The surface covered by this nanobody lay mostly in loops, with a little strand, and mixed tryptophans with charged and small polar residues. It belonged to an MmcQ/YjbR family DNA-binding protein from Brevibacterium. All structures and binding effects described here were computed, and none was measured.

Target sequence: MDRDAVLAFVADEFSIEPDFSWMHHPDYAVLRHADTGKWFALVMDVPAEKLGLAGDAVHEVMNIKVDPDELDALLDGGGVLPAYHMHKGSWASVLLGDAEDALDAAEVQRLIRASFALTPGW

Starting nanobody: QVQLQESGGGLVQPGGSLRLSCAASGSISSNNFMGWYRQAPGKQREPVAISKSDGTIKYAEPVKGRFTISRDNAQNKVYLQMNSLKPEDTAVYYCWLYFFYSPDDSWGQGTQVTVSS

In silico complex, binder last:
């Protein structure tokens, strides 16, 4: 799944539109619960060096909240990195698009649903 | 870094009233959510009342009409007026602050509310 597919999935599944009003990164998409404002995902474009990756590519990346008990397995499996911009014990960065070892669409969707449940609204 | 200080909890008879207060200090962004959560023994923490900085207010269904949230944005305070208290309102009440532009919650240490005859 790429960035646009993630945003479309969230709009279809949760009826939530992305929020681009983060002042330091106006092109980053914040996905938040409408009632509590809690973030359940952040979608961004991140240079490889900021992710600790080789090369000059800019990667599409989604941060999601993770179950701490699942985190080590996710980081070991490929396509998931230690969180960028967020607490690394509670969040992870998922490589999107055509990245090598990118997770399939079903796993990306599972992680989005899990993050939504871990950051509950009402 | 933000610090939250609750006050106003205590023991009260059914039908009684309490007023909870919370003061936030530190670096407070103006675009925020303030409110109250509660946790009864053996239950998960649940939202009670939430006030957005834009004036939007939401209450949990069991407290509608009995509880009133208010805030003082100039002093970074939030209040919960609790009327017609019932034994099922017994819980630790936590002040909560969430900045619109940050993924992290801030929580107070909690104040005990006990409703018992």
């Amino acid at each position: 799944m790429d960035r646009d597919a993630v945003l479309a999935f969230v709009a279809d599944e949760f009826s939530i539109e992305p929020d681009f009003s983060w002042m330091h990164h106006p092109d980053y998409a914040v996905l938040r619960h409408a009632d509590t404002g809690k973030w359940f995902a952040l979608v961004m474009d991140v240079p490889a060096e900021k992710l600790g990756l080789a090369g000059d590519a800019v990667h599409e990346v989604m941060n999601i909240k993770v179950d701490p008990d699942e985190l080590d397995a996710l980081l070991d499996g490929g396509g998931v990195l230690p969180a960028y911009h967020m607490h690394k014990g509670s969040w992870a960065s998922v490589l999107l698009g055509d990245a090598e070892d990118a997770l399939d669409a079903a796993e990306v969707q599972r992680l989005i649903r899990a993050s939504f449940a871990l950051t509950p609204g009402w | 870094q933000v610090q939250l200080q609750e006050s106003g909890g205590g023991l009260v008879q059914p039908g009684g009233s309490l007023r909870l207060s919370c003061a936030a200090s530190g670096s407070i962004s103006s675009n925020n959510f303030m409110g109250w959560y509660r946790q009864a023994p053996g239950k998960q923490r649940e939202p009670v009342a939430i006030s957005k900085s834009d004036g939007t207010i939401k209450y949990a269904e069991p407290v509608k009409g009995r509880f009133t949230i208010s805030r003082d944005n100039a002093q970074n305070k939030v209040y919960l007026q609790m009327n017609s208290l019932k034994p099922e309102d017994t819980a630790v009440y936590y002040c909560w602050l969430y900045f619109f532009y940050s993924p992290d919650d801030s929580w107070g240490q909690g104040t005990q509310v006990t409703v018992s005859s």

Numbering runs sequentially along each chain, not by an antibody scheme. The starting nanobody could not be placed reliably on the target, so it offered no contacts for comparison.

The first mutant, F100Y/Y101L/P103I, ranked worse than the start. These CDR3 replacements left the binding mode unresolved, with no contacts to explain the drop.

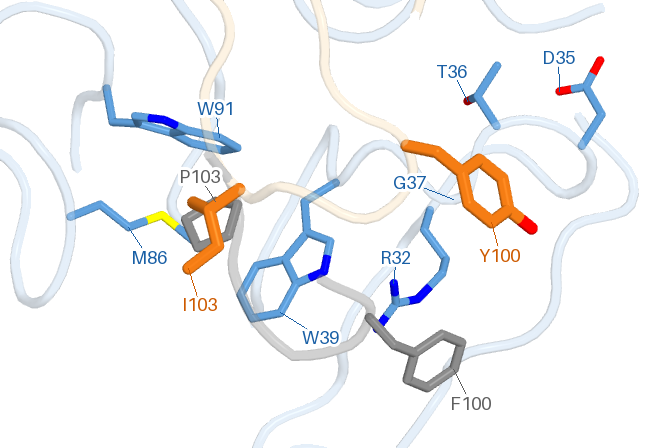
P103I and F100Y near target Trp39, Met86 and Trp91, with old side chains gray, new ones orange and target residues blue. Each close-up shows one of several predicted models, with close polar atoms joined by dashes; the text follows the consensus of the predictions, so the two can differ.

K52F/K58E/F100Y scored about level with the start and was not kept, although it did adopt a defined pose. In CDR2, Phe52 lay against target Trp22 and His85, and Glu58 hydrogen-bonded to target His24, His25 and His85. In CDR3, Tyr100 rested on target Trp39, Met86 and Trp91.

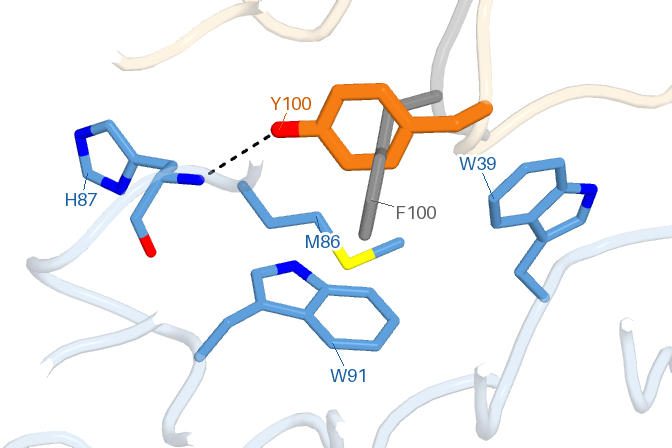
F100Y among target Trp39, Met86, His87 and Trp91, with the old binder overlaid on the new pose.

F33L/Y101R/P103A scored below the start. It removed aromatic rings from CDR1 and CDR3 along with the proline, but gave no dependable complex to interpret.

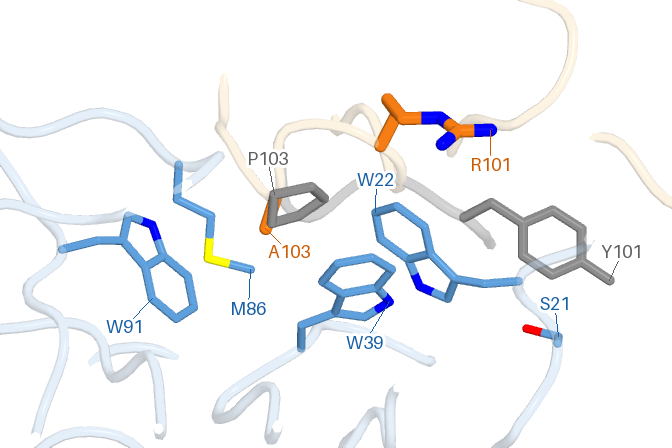
P103A and Y101R near target Trp22, Trp39 and Met86.

K58N/Y98M/F100R left the ranking essentially unchanged and was set aside. Taking a positive charge out of CDR2 and adding one to CDR3 did not settle the nanobody's position.

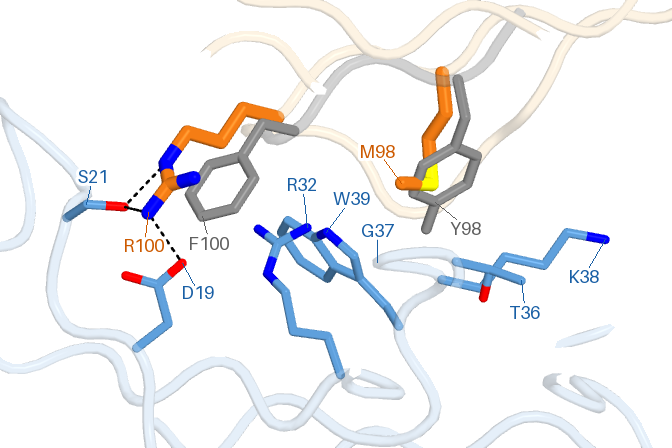
F100R and Y98M beside target Asp19, Arg32 and Lys38.

I50F/Y101I/P103G was predicted to weaken binding relative to the start. Glycine may have loosened CDR3, though the placement was too uncertain to tell.

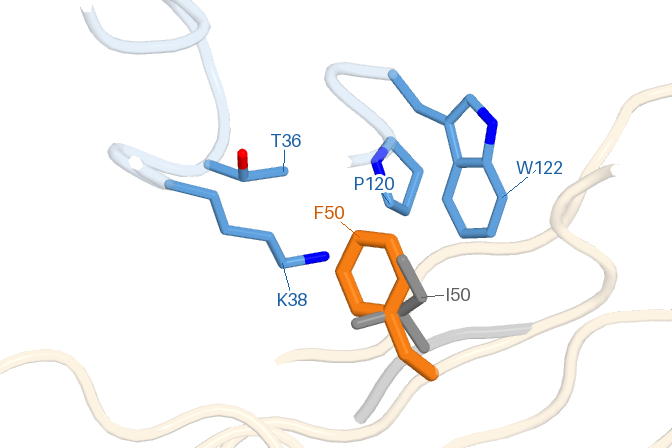
I50F near target Thr36 and Trp122, with the old binder overlaid on the new pose.

F33R/F100R/Y101Q ranked better and became the best design so far, now with a defined interface. Binder Arg100 formed a salt bridge with target Asp19 and used its backbone to hydrogen-bond to target Arg32 and Trp39. It also leaned on Arg32 despite their like charges. In CDR1, Arg33 lay against target Thr36 and bonded to the backbone of target Trp122, while binder Gln101 only grazed Trp39. F100R had brought no gain in different company, so the combination probably mattered.

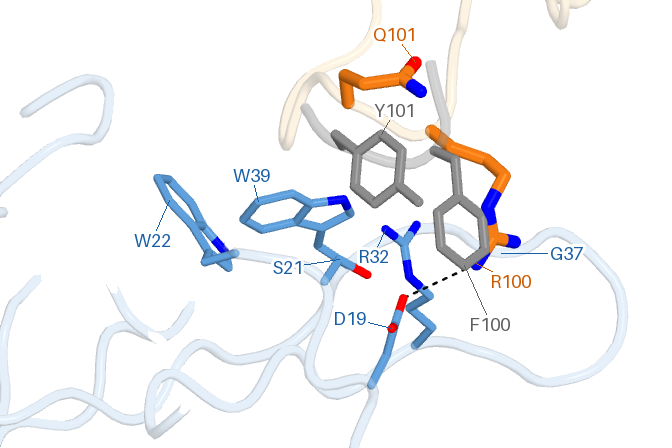
F100R and Y101Q with target Asp19, Trp22, Arg32 and Trp39.

Built on that design, Q101F/P103Y/D105W ranked far worse and lost the defined pose. Binder Pro103 had nestled against target Trp39, Met86 and Trp91, and binder Asp105 had paired with target Lys38. The replacements removed that acid and may have crowded the proline's site.

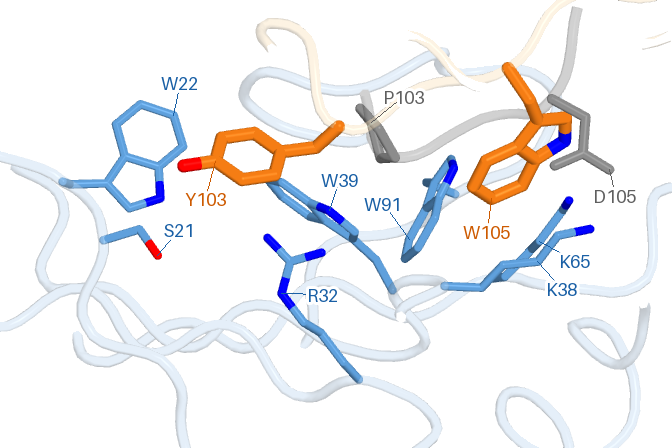
P103Y and D105W, overlaid on the earlier pose, near target Lys38, Trp39 and Trp91.

Y98W/R100Y/D105Q also scored far below the best design so far, with no reliable placement. Binder Tyr98 had lain along target Gly37 and Lys38, bonding to their backbone. Enlarging it while removing the charged partners of target Asp19 and Lys38 plausibly cost too much.

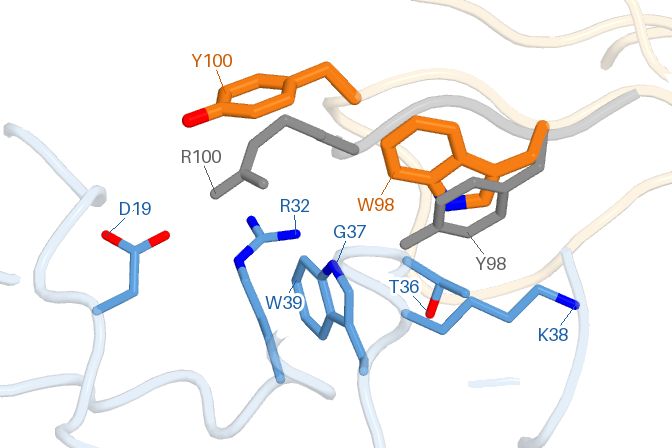
R100Y and Y98W, overlaid on the earlier pose, beside target Asp19, Gly37 and Lys38.

Y59F/S102Y/P103R was predicted to weaken binding greatly, and the pose became uncertain. Binder Tyr59 and Ser102 had only brushed target Trp122 and Trp39, respectively. Suspicion therefore fell on the long, charged arginine replacing a proline that had faced nonpolar side chains.

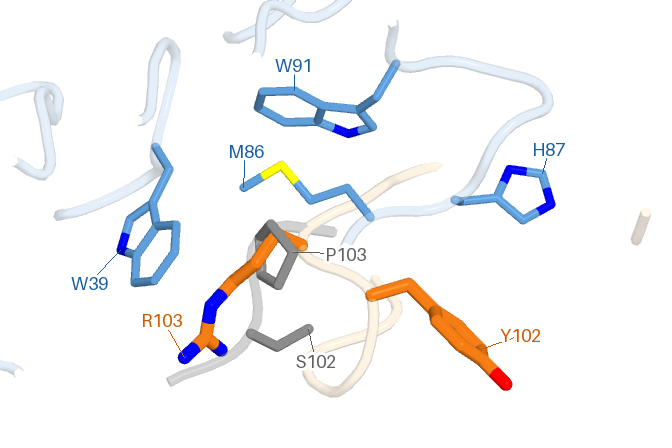
P103R and S102Y near target Trp39, Met86 and Trp91.

R33Y/K52R/R100Y ranked worse, though it stayed docked. Binder Tyr100 offered target Asp19 a hydrogen bond in place of the salt bridge. Binder Tyr33 covered target Thr36 and Gly37 but lost the bond to Trp122, and binder Arg52 found no lasting partner. Neighboring contacts also rearranged, with binder Asp104 releasing target Trp91. The added packing apparently did not repay the polar losses.

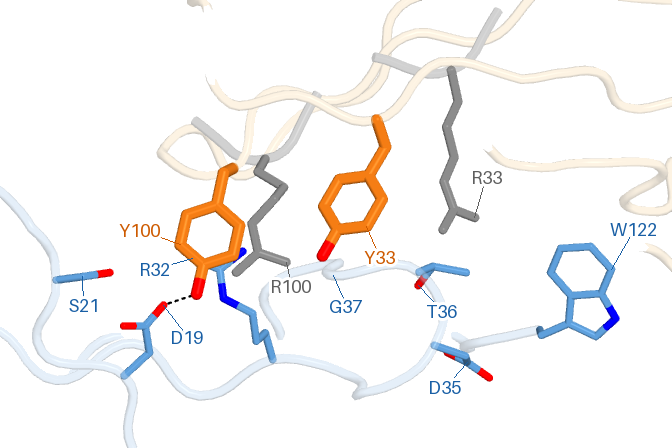
R100Y and R33Y with target Asp19, Arg32, Thr36 and Trp122.

I50R/W96Y/R100M scored below the best design so far. Binder Arg50 kept the isoleucine's contact with target Trp122 and added a bond to its backbone, while position 96 remained marginal. Binder Met100 preserved the main-chain hydrogen bonds but could not pair with target Asp19, again suggesting that the charge was useful.

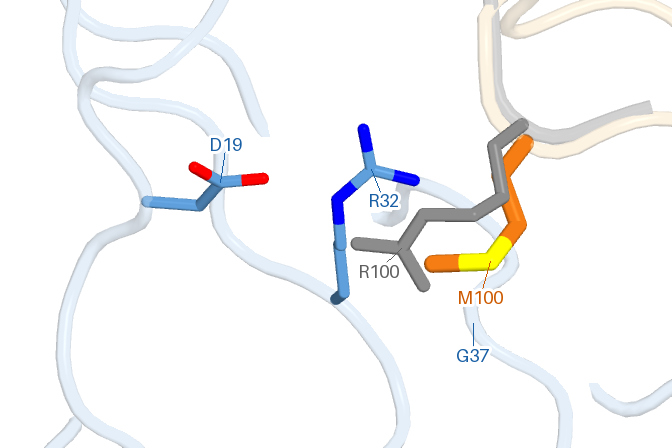
R100M beside target Asp19, Arg32 and Gly37.

With R33Y/Y59V/P103T, the ranking fell steeply and no clear pose survived. The mutant gave up both the arginine that reached target Trp122 and the proline on the nonpolar patch. Binder Tyr33 had allowed docking before, which pointed tentatively to the proline.

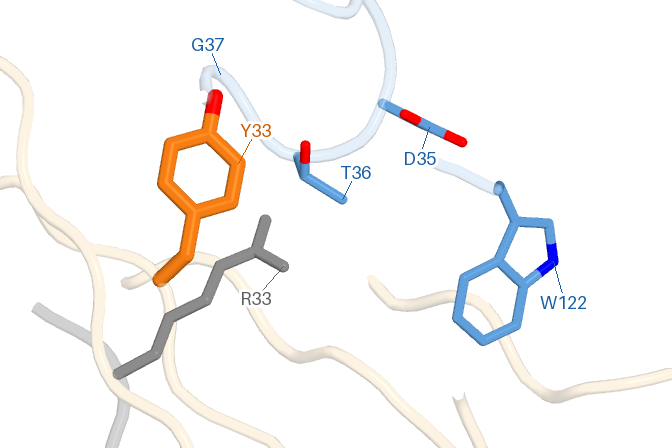
R33Y near target Asp35, Thr36 and Trp122.

I50V/R100F/D104F ranked far worse and could not be placed with confidence. Phenylalanines could supply neither the salt bridge to target Asp19 nor the side-chain hydrogen bond to target Trp91, and valine shortened a residue that had touched target Trp122. Any of these could have contributed.

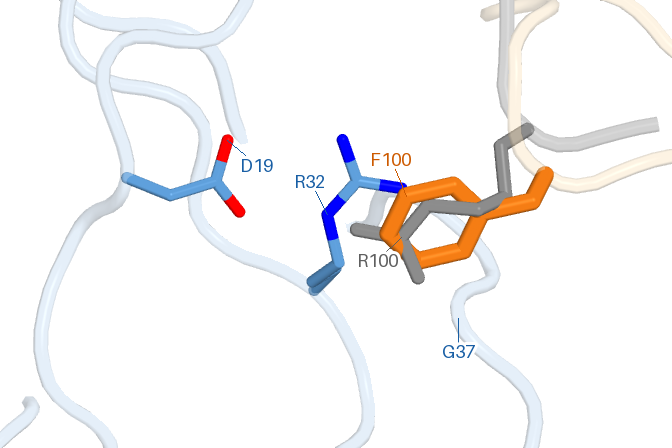
R100F beside target Asp19, Arg32 and Gly37.

For K58V/P103F/D104N, predicted binding was much weaker and the interface unresolved. Binder Lys58 had rested on target Trp122, and binder Pro103 and Asp104 had both met target Trp91. Phenylalanine is nonpolar too, so the proline's small size or backbone constraint may have been what counted.

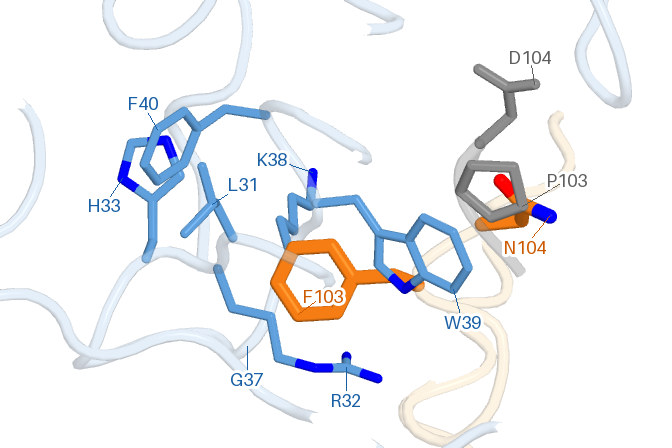
P103F and D104N, overlaid on the earlier pose, near target Arg32, Lys38 and Trp39.

R33Y/K58L/R100Y ranked worse. As before, the tyrosines replaced the arginines that engaged target Trp122 and Asp19. This time, with binder Lys58 also gone, there was no trustworthy pose in which to trace new contacts.

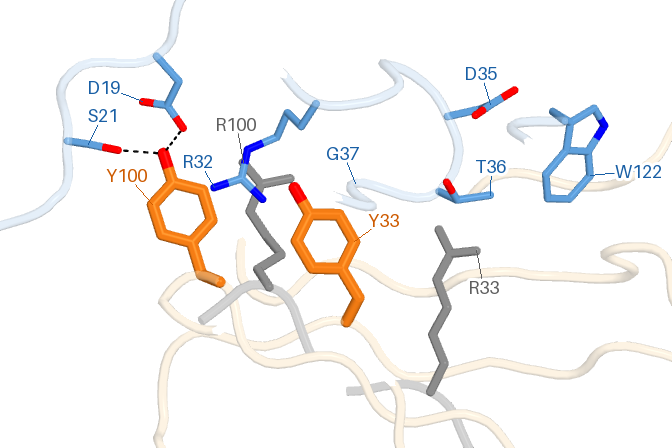
R100Y and R33Y near target Asp19, Asp35, Thr36 and Trp122.

Y59F/Y98F/F99L scored above its parent and became the best design so far. Binder Phe98 still lay on target Gly37 and Lys38, without the tyrosine's hydrogen bonds to their backbone. Binder Phe59 only skimmed target Trp122, and position 99 made no persistent contact before or after. The lost bonds seemed dispensable, but the contacts did not explain the gain.

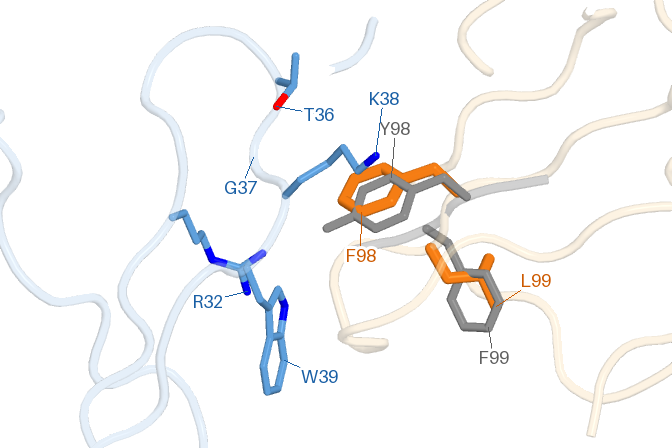
Y98F and F99L with target Gly37, Lys38 and Trp39.

On this new background, K58Y/P103E/D105E ranked far worse, and its docking was uncertain. Binder Glu105 retained the charge that had paired with target Lys38, and Tyr58 could in principle still have covered target Trp122. The likelier problem was a carboxylate where Pro103 had met target Trp39, Met86 and Trp91.

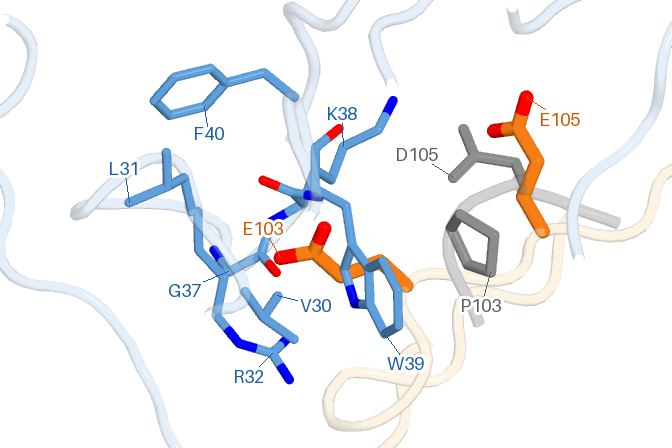
P103E and D105E, overlaid on the earlier pose, near target Arg32, Lys38 and Trp39.

R33V/S102D/D104E was predicted to weaken binding. Binder Arg33 had been bonding to the backbone of target Asp35, Thr36 and Trp122, whereas valine scarcely reached Thr36. Binder Glu104 kept the bond to target Trp91 but lost the aspartate's salt bridge to target Lys65, and position 102 stayed peripheral. New contacts elsewhere, with target Asp35, Thr36 and Lys38, evidently did not compensate.

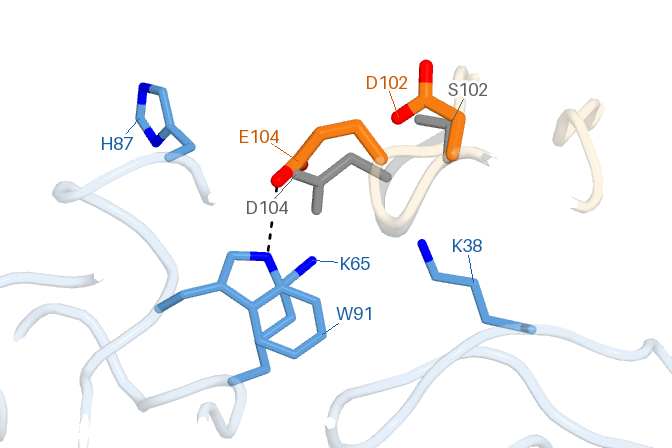
D104E and S102D near target Lys38, Lys65 and Trp91.

N31I/F98I/S102D ranked far better than the best design so far and was kept. The replaced residues' own contacts hardly changed: Ile31 had no steady partner, Ile98 lay on target Gly37 and Lys38, and Asp102 grazed target Trp39. The pose shifted, however. Binder Asn32 now touched and hydrogen-bonded to target Arg32, binder Arg100 no longer pressed against that like charge, and binder Arg33 traded the backbone of target Trp122 for that of Ala34. The smaller residue at 98 may have allowed this resettling, but no mutant isolated it.

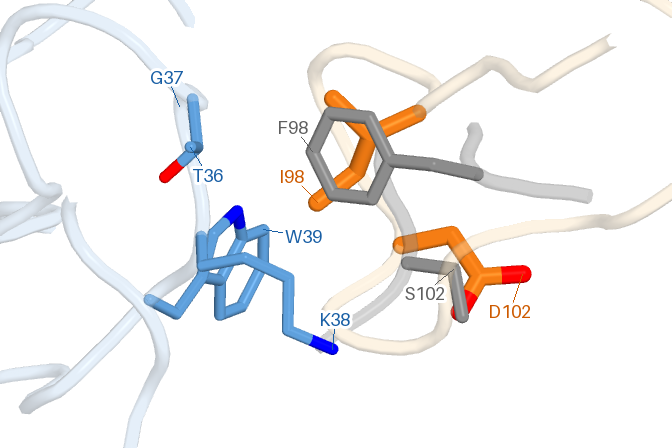
F98I and S102D with target Gly37, Lys38 and Trp39.

That mutant was the best overall. It carried N31I/F33R/Y59F/Y98I/F99L/F100R/Y101Q/S102D, ranked far above the start and had a confidently predicted interface.

Final nanobody: QVQLQESGGGLVQPGGSLRLSCAASGSISSINRMGWYRQAPGKQREPVAISKSDGTIKFAEPVKGRFTISRDNAQNKVYLQMNSLKPEDTAVYYCWLILRQDPDDSWGQGTQVTVSS

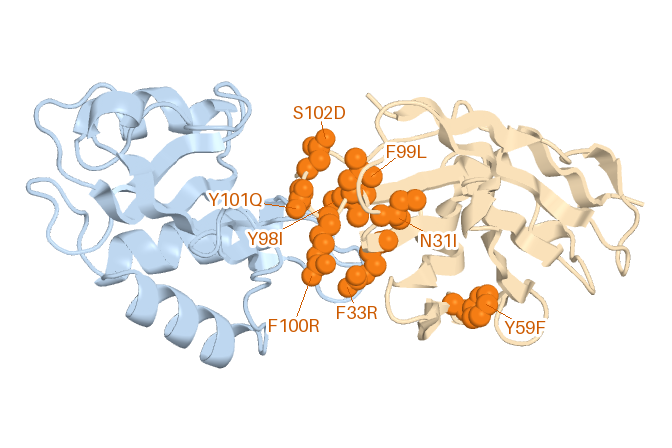
The final complex, with the target pale blue, the binder pale orange and side chains differing from the start as orange spheres.

Taken together, the predictions favored a CDR3 that combined charge pairing with compact nonpolar packing. Binder Arg100 paired with target Asp19 and bonded to Ser21, and binder Asp105 paired with target Lys38. Binder Pro103 sat on target Trp39 and Met86, Ile98 on target Gly37 and Lys38, and Gln101 against target Trp22. In CDR1 they favored hydrogen-bonding side chains, with Asn32 meeting target Arg32 and Arg33 reaching the backbone of target Ala34 and Asp35. In CDR2, Lys52 and Lys58 paired with target Asp35, while the binder's nonpolar Pro47, Ile50 and Trp96 between them covered target Trp122 and Thr36.

The predictions disfavored exchanging the arginines at binder positions 33 and 100 for neutral residues, or altering the aspartates at 104 and 105. Every mutant that replaced Pro103 also ranked worse, whether the new residue was small, bulky or charged. Because replacements always came in groups, these preferences remained inferences from recurring patterns.